# Fitting an antibody to a DUF4406 protein

A valine sits on a helix between a nearby glutamate and aspartate, a hydrophobic spot in acidic surroundings. It belongs to our target, a DUF4406 domain-containing protein from Planctomycetota.

The target sequence is: MRKRVYISGPLTSSGNVRENLEAAMGAARALIEAGFAPFCPHLTYHVDPGEDIPHSTWMEIELPWVSVADGVLLLPGESVGADIECEHARQLGIPVFNSVADLVDHFTLKSAAA

The starting antibody Fv is: VH: QVQLVQSGAELKKPGSSVKVSCKASGYDITGRHMNWVKQAPGQGLEWIGRIKAGRDVTHYNQDFKDKATLTVDKSTNTAYMELSSLRSEDTAVYYCARGPDTLPLDWGQGTLVTVSS VL: DIQMTQSPSTLSASVGDRVTITCKASENISFFLSWYQQKPGKAPKLLIYGASILHTGVPSRFSGSGSGTDFTLTISSLQPDDFATYYCGQSKGDQVTFGQGTKVEVK

The predicted pose of the binder on its target:
């Protein structure tokens, strides 16, 4: 079964929303090609493009999905939401990675050593 | 390095208005939030409201919705707060505070507004 | 509106003391709690966000804990620079509300 990877990073909090979506979708594609099961919460932007739903509601929806991930991929950029997600992951012992390459190495090296 | 520089102290008469500026540097305010906070002499912090630059979406503390108006000038990277119908209880230091999200993260130095006859 | 209640309102302490400040929310705010430090004549300075995440450059003697309605700021060994007023603030939903403040002063 593919390892589950939660993609954490800015969407509406900093920078351009379009660029943030593109970065997250690019990361999701890279994870698919590397044999993982990515969860890209950035795509939920299309549920509420008017940003009527409070950020805290999105966090309450997203944190349960962090809890079931095998790893978190942290994208660059300022995001309090991403910081909270990563802290939640660390408290649960879920590893946080800053690149797809490091994430791939971790799960490949761990598998090879077994 | 993020920096918020606010306009200087204001001395105002009751019934007038004041517009406080908050010039941001080190980042582009477009697509980000700016909070405004009141602190009356010897008092705590009271949130006035927030504006998200771009579409200029605002949220106000109900207590300030008829008092404060928040705007942004993206071309000068500057946020503004206008207080109308000034009264003595509007005497306070007013802060702008930016955040990538709704969190007041980096704060301006404050602007003292004094309202007296 | 979510009400934030800090205690104590004033705290007298000596250098080296362990200081604990509490903040109670009137309803569940999950992790959306921040702590600020303010010295006279200065703007507030963020210490802790997300209930427990230490802001960059803040000394490790500061820590935050709690979730839901009950939150704690701890200073493990009070330093001379730590005499100040501390505020909690919640940022759940569309509103921000602050506690009334806790003044930490020299014993």
């Amino acid at each position: 079964m593919r390892k589950r990877v939660y993609i954490s990073g800015p969407l509406t909090s900093s920078g351009n929303v379009r660029e943030n979506l593109e970065a997250a979708m690019g990361a999701a594609r890279a994870l698919i090609e590397a044999g993982f099961a990515p969860f890209c919460p950035h795509l939920t932007y299309h549920v509420d493009p008017g940003e009527d739903i409070p950020h805290s509601t999105w966090m309450e929806i997203e944190l349960p999905w962090v809890s079931v991930a095998d790893g978190v991929l942290l994208l660059p950029g300022e995001s309090v939401g991403a910081d909270i997600e990563c802290e939640h992951a660390r408290q649960l012992g879920i590893p946080v990675f800053n690149s797809v390459a490091d994430l791939v190495d971790h799960f490949t090296l761990k598998s090879a050593a077994a | 390095q993020v920096q918020l520089v606010q306009s200087g102290a204001e001395l105002k008469k009751p019934g007038s208005s004041v517009k406080v500026s908050c010039k941001a540097s080190g980042y582009d305010i477009t697509g980000r939030h700016m909070n405004w906070v009141k602190q009356a002499p010897g008092q705590g912090l009271e949130w006035i409201g927030r504006i998200k630059a771009g579409r200029d979406v605002t949220h106000y503390n109900q207590d300030f919705k008829d008092k404060a108006t928040l705007t942004v000038d993206k071309s000068t990277n500057t946020a503004y707060m206008e207080l109308s119908s000034l009264r003595s209880e509007d005497t306070a230091v007013y802060y702008c505070a930016r955040g990538p999200d709704t969190l007041p993260l980096d704060w301006g130095q404050g602007t003292l507004v004094t309202v007296s006859s | 509106d979510i009400q934030m209640t800090q205690s104590p309102s004033t705290l007298s302490a000596s250098v080296g003391d362990r200081v604990t400040i509490t903040c109670k929310a009137s309803e569940n705010i999950s992790f959306f709690l921040s702590w600020y430090q303010q010295k006279p004549g200065k703007a507030p300075k963020l210490l802790i966000y997300g209930a427990s995440i230490l802001h960059t450059g803040v000394p490790s003697r500061f820590s935050g804990s709690g979730s839901g309605t009950d939150f704690t700021l701890t200073i493990s060994s009070l330093q001379p620079d730590d005499f100040a007023t501390y505020y909690c603030g919640q940022s759940k939903g569309d509103q921000v509300t602050f506690g009334q403040g806790t003044k930490v002063e020299v014993k």

All structures and binding effects here come from computer prediction, not experiment. Numbering runs sequentially along each chain.

## The heavy-chain loops around target Ser13

What do heavy-chain Arg98→Asn and Pro100→Thr do to the starting design? Predicted affinity is lower. Originally, Arg98 forms a salt bridge with target Glu78, and Pro100 rests against target Ser13 and Glu78. Asparagine lacks the charge for that bridge, but this design cannot be placed reliably, so its contacts are unknown.

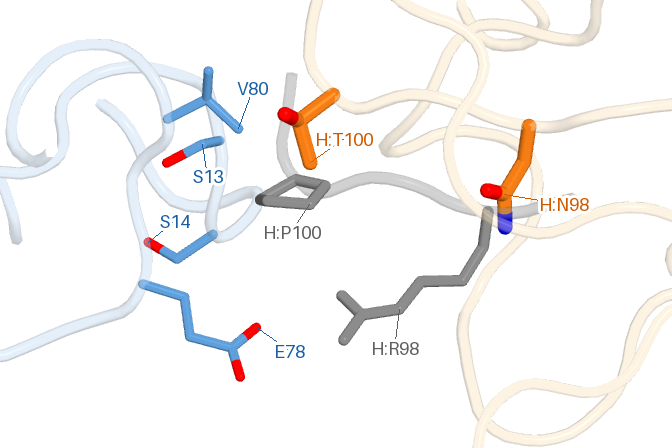
Heavy-chain Arg98→Asn and Pro100→Thr near target Ser13 and Glu78, with old side chains gray, new ones orange and target residues blue. Each close-up shows one of several predicted models, with close polar atoms joined by dashes; the discussion ignores those that don't recur across predictions.

How about heavy-chain Pro100→Phe with Asp101→Ser? Predicted affinity is far lower. The original Asp101 hydrogen-bonds to target Ser13 and the backbone of Val80 and Gly81. Serine may be too short to substitute, though the new pose is uncertain.

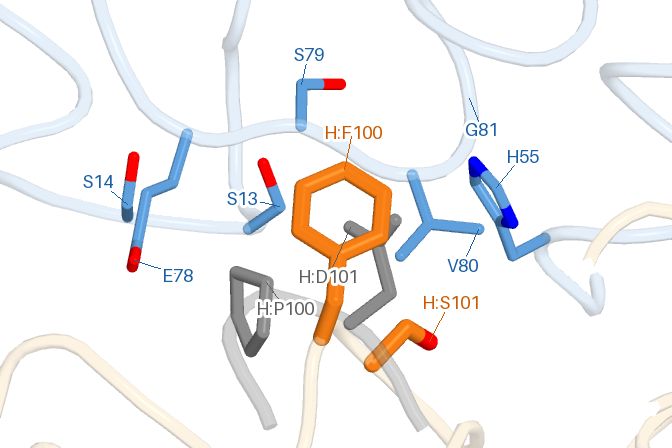
Heavy-chain Pro100→Phe and Asp101→Ser, overlaid on the earlier pose, near target Ser13, Val80 and Gly81.

Do heavy-chain Arg32→Tyr and Gly99→Leu help? No, predicted affinity is lower, and the starting design stays. There, Arg32 lies against target Ser14, while Gly99 has no stable partner. Without a trustworthy new pose, the cause remains open.

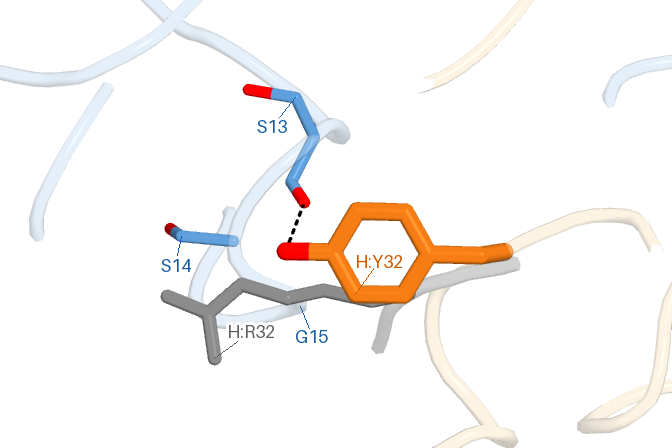
Heavy-chain Arg32→Tyr beside target Ser13, Ser14 and Gly15.

## The target loop from Pro49 to Pro54

What happens with heavy-chain Arg32→Asn and Val57→Ile plus light-chain Asp94→Phe? Predicted affinity is far higher, making this the best design so far. Asn32 only grazes target Ser14 and Glu78, but two previously idle positions engage: Ile57 meets target Glu51, and Phe94 covers target Asp52, Ile53 and Pro54. Trading a negative charge for a ring plausibly suits this acidic loop, though the three mutations share the credit.

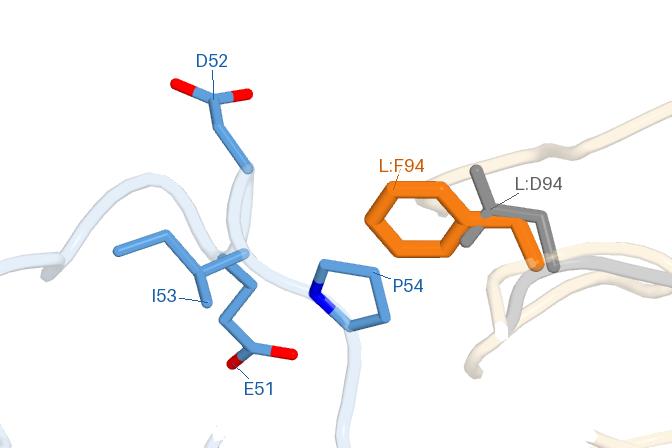
Light-chain Asp94→Phe beside target Asp52, Ile53 and Pro54.

From there, what do heavy-chain Thr30→Val and light-chain Phe94→Val bring? They lower predicted affinity. Position 30 loses a backbone hydrogen bond with target Gly15, and Val94, apparently too small, gives up the ring's contacts with target Asp52 through Pro54.

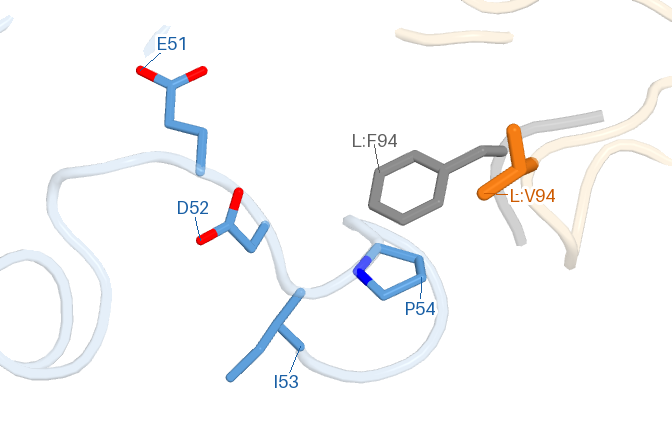
Light-chain Phe94→Val near target Glu51 through Pro54.

And heavy-chain Arg55→Trp with Arg98→Lys? Predicted affinity is lower here too. Arg55 hydrogen-bonds to the backbone of target Pro49 and pairs with target Glu51, whereas tryptophan merely brushes target Tyr45 and Pro49. Lys98 keeps its charge yet loses the bridge to target Glu78, suggesting that arginine's reach matters.

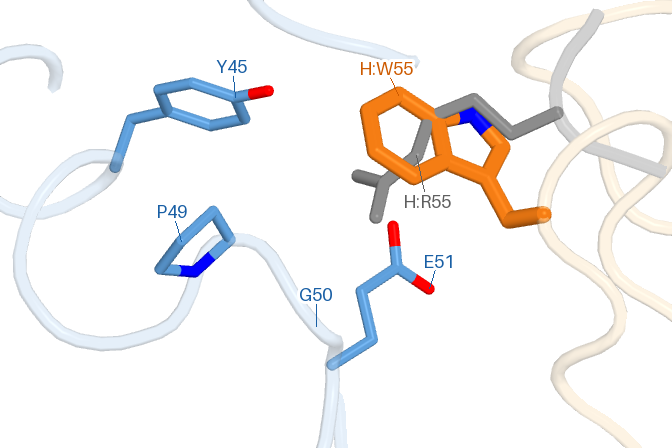
Heavy-chain Arg55→Trp near target Tyr45, Pro49 and Glu51.

## The target helices bearing Glu60 and Val80

How does heavy-chain Pro100→Val fare with light-chain Lys92→Tyr? Predicted affinity is higher, and both carry forward. Position 100 shifts from target Ser13 and Glu78 to Glu78, Ser79 and Val80. Tyr92 retains contact with target Ser56 and replaces a salt bridge to target Glu60 with packing and a hydrogen bond. A closer fit at either position may explain the gain.

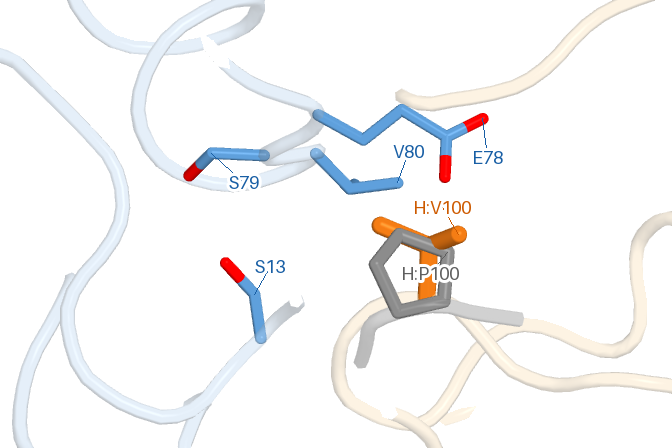
Heavy-chain Pro100→Val beside target Glu78, Ser79 and Val80.

What follows from heavy-chain Gly99→Asn and Asp101→Pro? Much lower predicted affinity. Position 99 loses its faint touch on target Ser13. Pro101 still meets target His55, but cannot make aspartate's hydrogen bonds to that residue or the Val80 and Gly81 backbone, probably the greater loss.

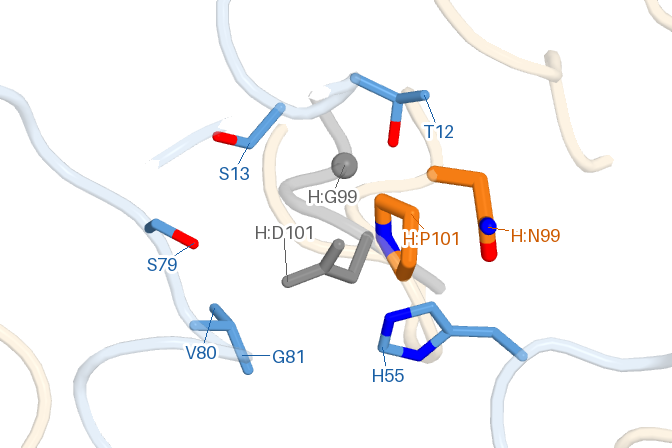
Heavy-chain Gly99→Asn and Asp101→Pro near target His55, Val80 and Gly81.

What about light-chain Ile53→Phe and Phe94→Tyr? Predicted affinity comes out far lower. Phe53 touches target Asp83, Ile84 and Glu87, just as isoleucine does. Tyr94 keeps the ring's packing and adds hydrogen bonds to the target backbone from Glu51 to Ile53. Although light-chain Phe31 loses target Leu63, the contacts do not explain so large a drop.

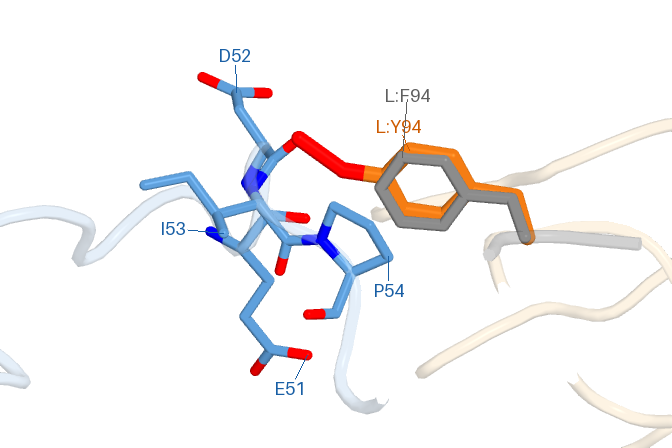
Light-chain Phe94→Tyr beside target Glu51 through Pro54.

Do light-chain Ser30→Asn and Phe31→Ile make a difference? Yes, predicted affinity is higher, and this becomes the best design so far. Asn30 hydrogen-bonds to target Glu60, where serine had no lasting contact. Ile31 keeps target Ile84 but releases Leu63, so the new bond may outweigh the lost packing.

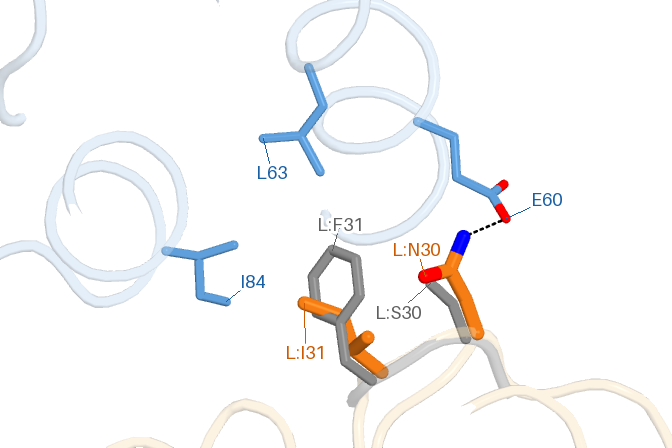
Light-chain Ser30→Asn and Phe31→Ile near target Glu60, Leu63 and Ile84.

## Across the rim and center of the interface

What comes of heavy-chain Gly31→Asp and light-chain His55→Arg? Predicted affinity is about the same, so neither is kept. Asp31 settles against target Gly15, whereas glycine skims target Thr12 through Gly15. Light-chain position 55 has no consistent target contact either way.

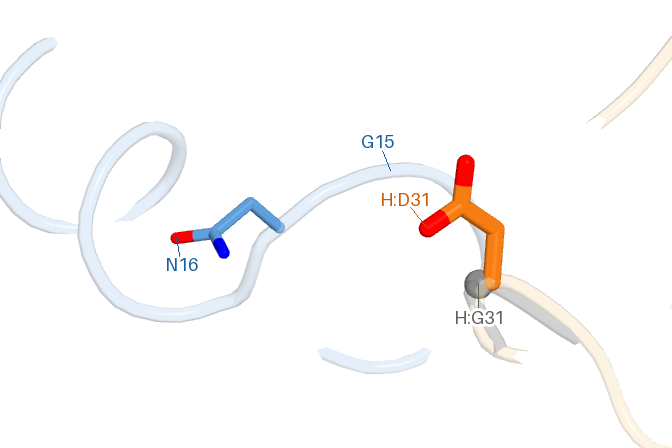
Heavy-chain Gly31→Asp beside target Gly15 and Asn16.

How do heavy-chain Gly99→Ser and Asp101→Met perform? The pair has far lower predicted affinity. Ser99 finds no steady partner. Methionine touches target His55 but loses aspartate's hydrogen bonds, and heavy-chain Val100 slips off target Glu78 and Ser79. A hydrophobic side chain seems a poor match for the target backbone here.

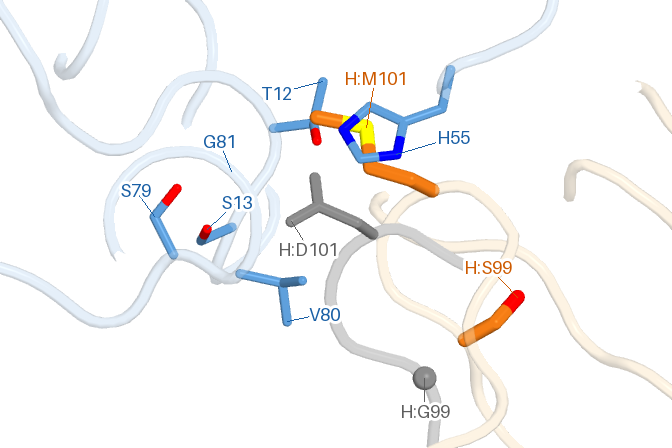
Heavy-chain Gly99→Ser and Asp101→Met near target His55, Val80 and Gly81.

What if heavy-chain Arg98→Asn accompanies light-chain Tyr92→Ser? Predicted affinity is lower. The bridge to target Glu78 disappears, Ser92 scarcely reaches target Ser56, and target Glu60 loses its hydrogen bonds to light-chain positions 92 and 30. Both replacements look too short.

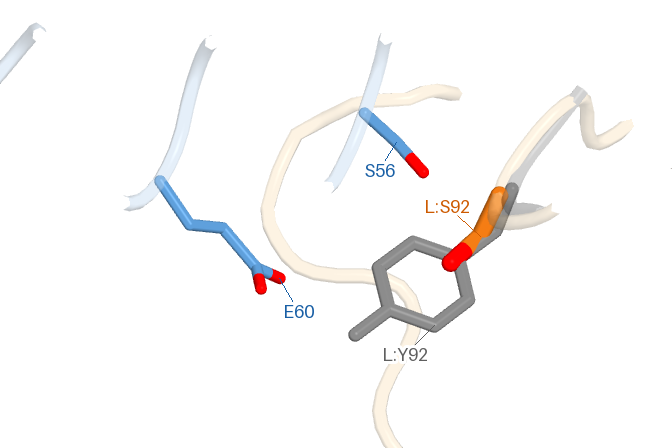
Light-chain Tyr92→Ser near target Ser56 and Glu60.

Where do heavy-chain Ile57→His and light-chain Tyr49→Lys lead? Predicted affinity is essentially unchanged, and neither carries forward. Position 57 moves from target Glu51 to Gly50. Lys49 forms a salt bridge with target Asp83, perhaps offsetting the loss of tyrosine's hydrogen bond there and its contact with target Val80.

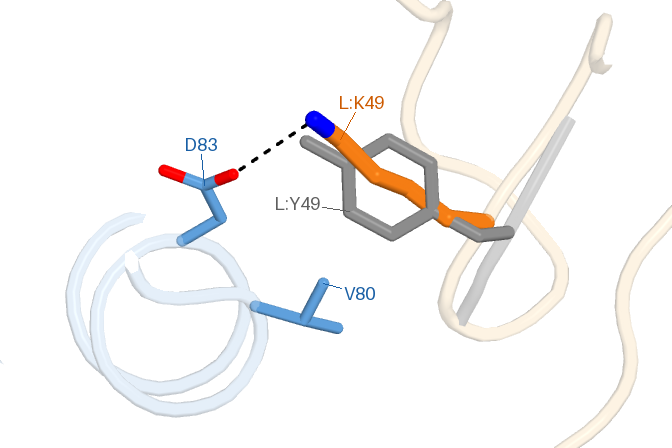
Light-chain Tyr49→Lys beside target Val80 and Asp83.

What is the effect of heavy-chain Asp101→Asn and Leu103→Tyr with light-chain Phe94→Leu? Together they lower predicted affinity. Asn101 preserves aspartate's hydrogen bonds and adds one to target Ser79, while Tyr103 reaches target His55 as well as Val80. Leu94, however, holds only target Pro54, losing Asp52 and Ile53. The missing ring or the missing charge could be responsible.

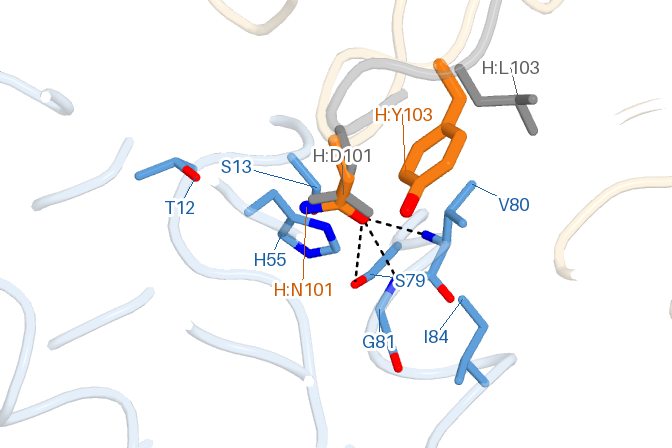
Heavy-chain Asp101→Asn and Leu103→Tyr near target His55, Ser79 and Val80.

## The whole interface

The best design overall combines heavy-chain Arg32→Asn, Val57→Ile and Pro100→Val with light-chain Ser30→Asn, Phe31→Ile, Lys92→Tyr and Asp94→Phe. Its modelled interface is confident, and its predicted affinity is far higher than the starting design's.

Its sequence is: VH: QVQLVQSGAELKKPGSSVKVSCKASGYDITGNHMNWVKQAPGQGLEWIGRIKAGRDITHYNQDFKDKATLTVDKSTNTAYMELSSLRSEDTAVYYCARGVDTLPLDWGQGTLVTVSS VL: DIQMTQSPSTLSASVGDRVTITCKASENINIFLSWYQQKPGKAPKLLIYGASILHTGVPSRFSGSGSGTDFTLTISSLQPDDFATYYCGQSYGFQVTFGQGTKVEVK

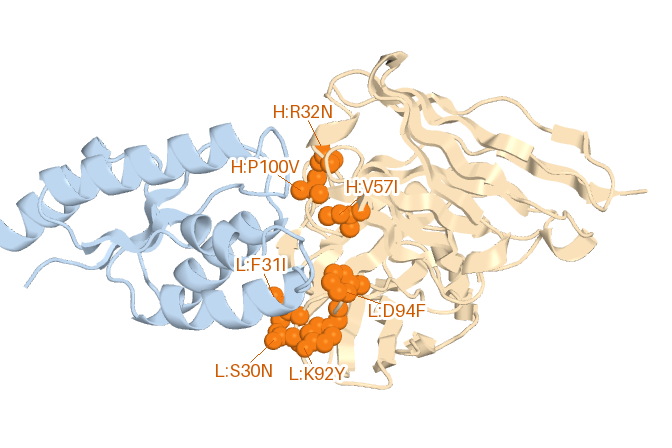
The final complex, with the target pale blue, the binder pale orange and mutated side chains as orange spheres.

Because mutations always come in groups, each position's preference is an inference. On the heavy chain, the predictions favor Asp101 hydrogen-bonding to target His55 and the Val80 and Gly81 backbone, with compact Val100 alongside. They also favor long, positive Arg55 and Arg98 opposite target Glu51 and Glu78.

On the light chain, they favor a phenyl ring at 94 against target Asp52 through Pro54, and hydrogen-bond donors at 30 and 92 long enough to reach target Glu60. They disfavor designs that replace heavy-chain Asp101 or those two arginines, shrink light-chain Tyr92 or Phe94, or pair light-chain Phe53 with Tyr94.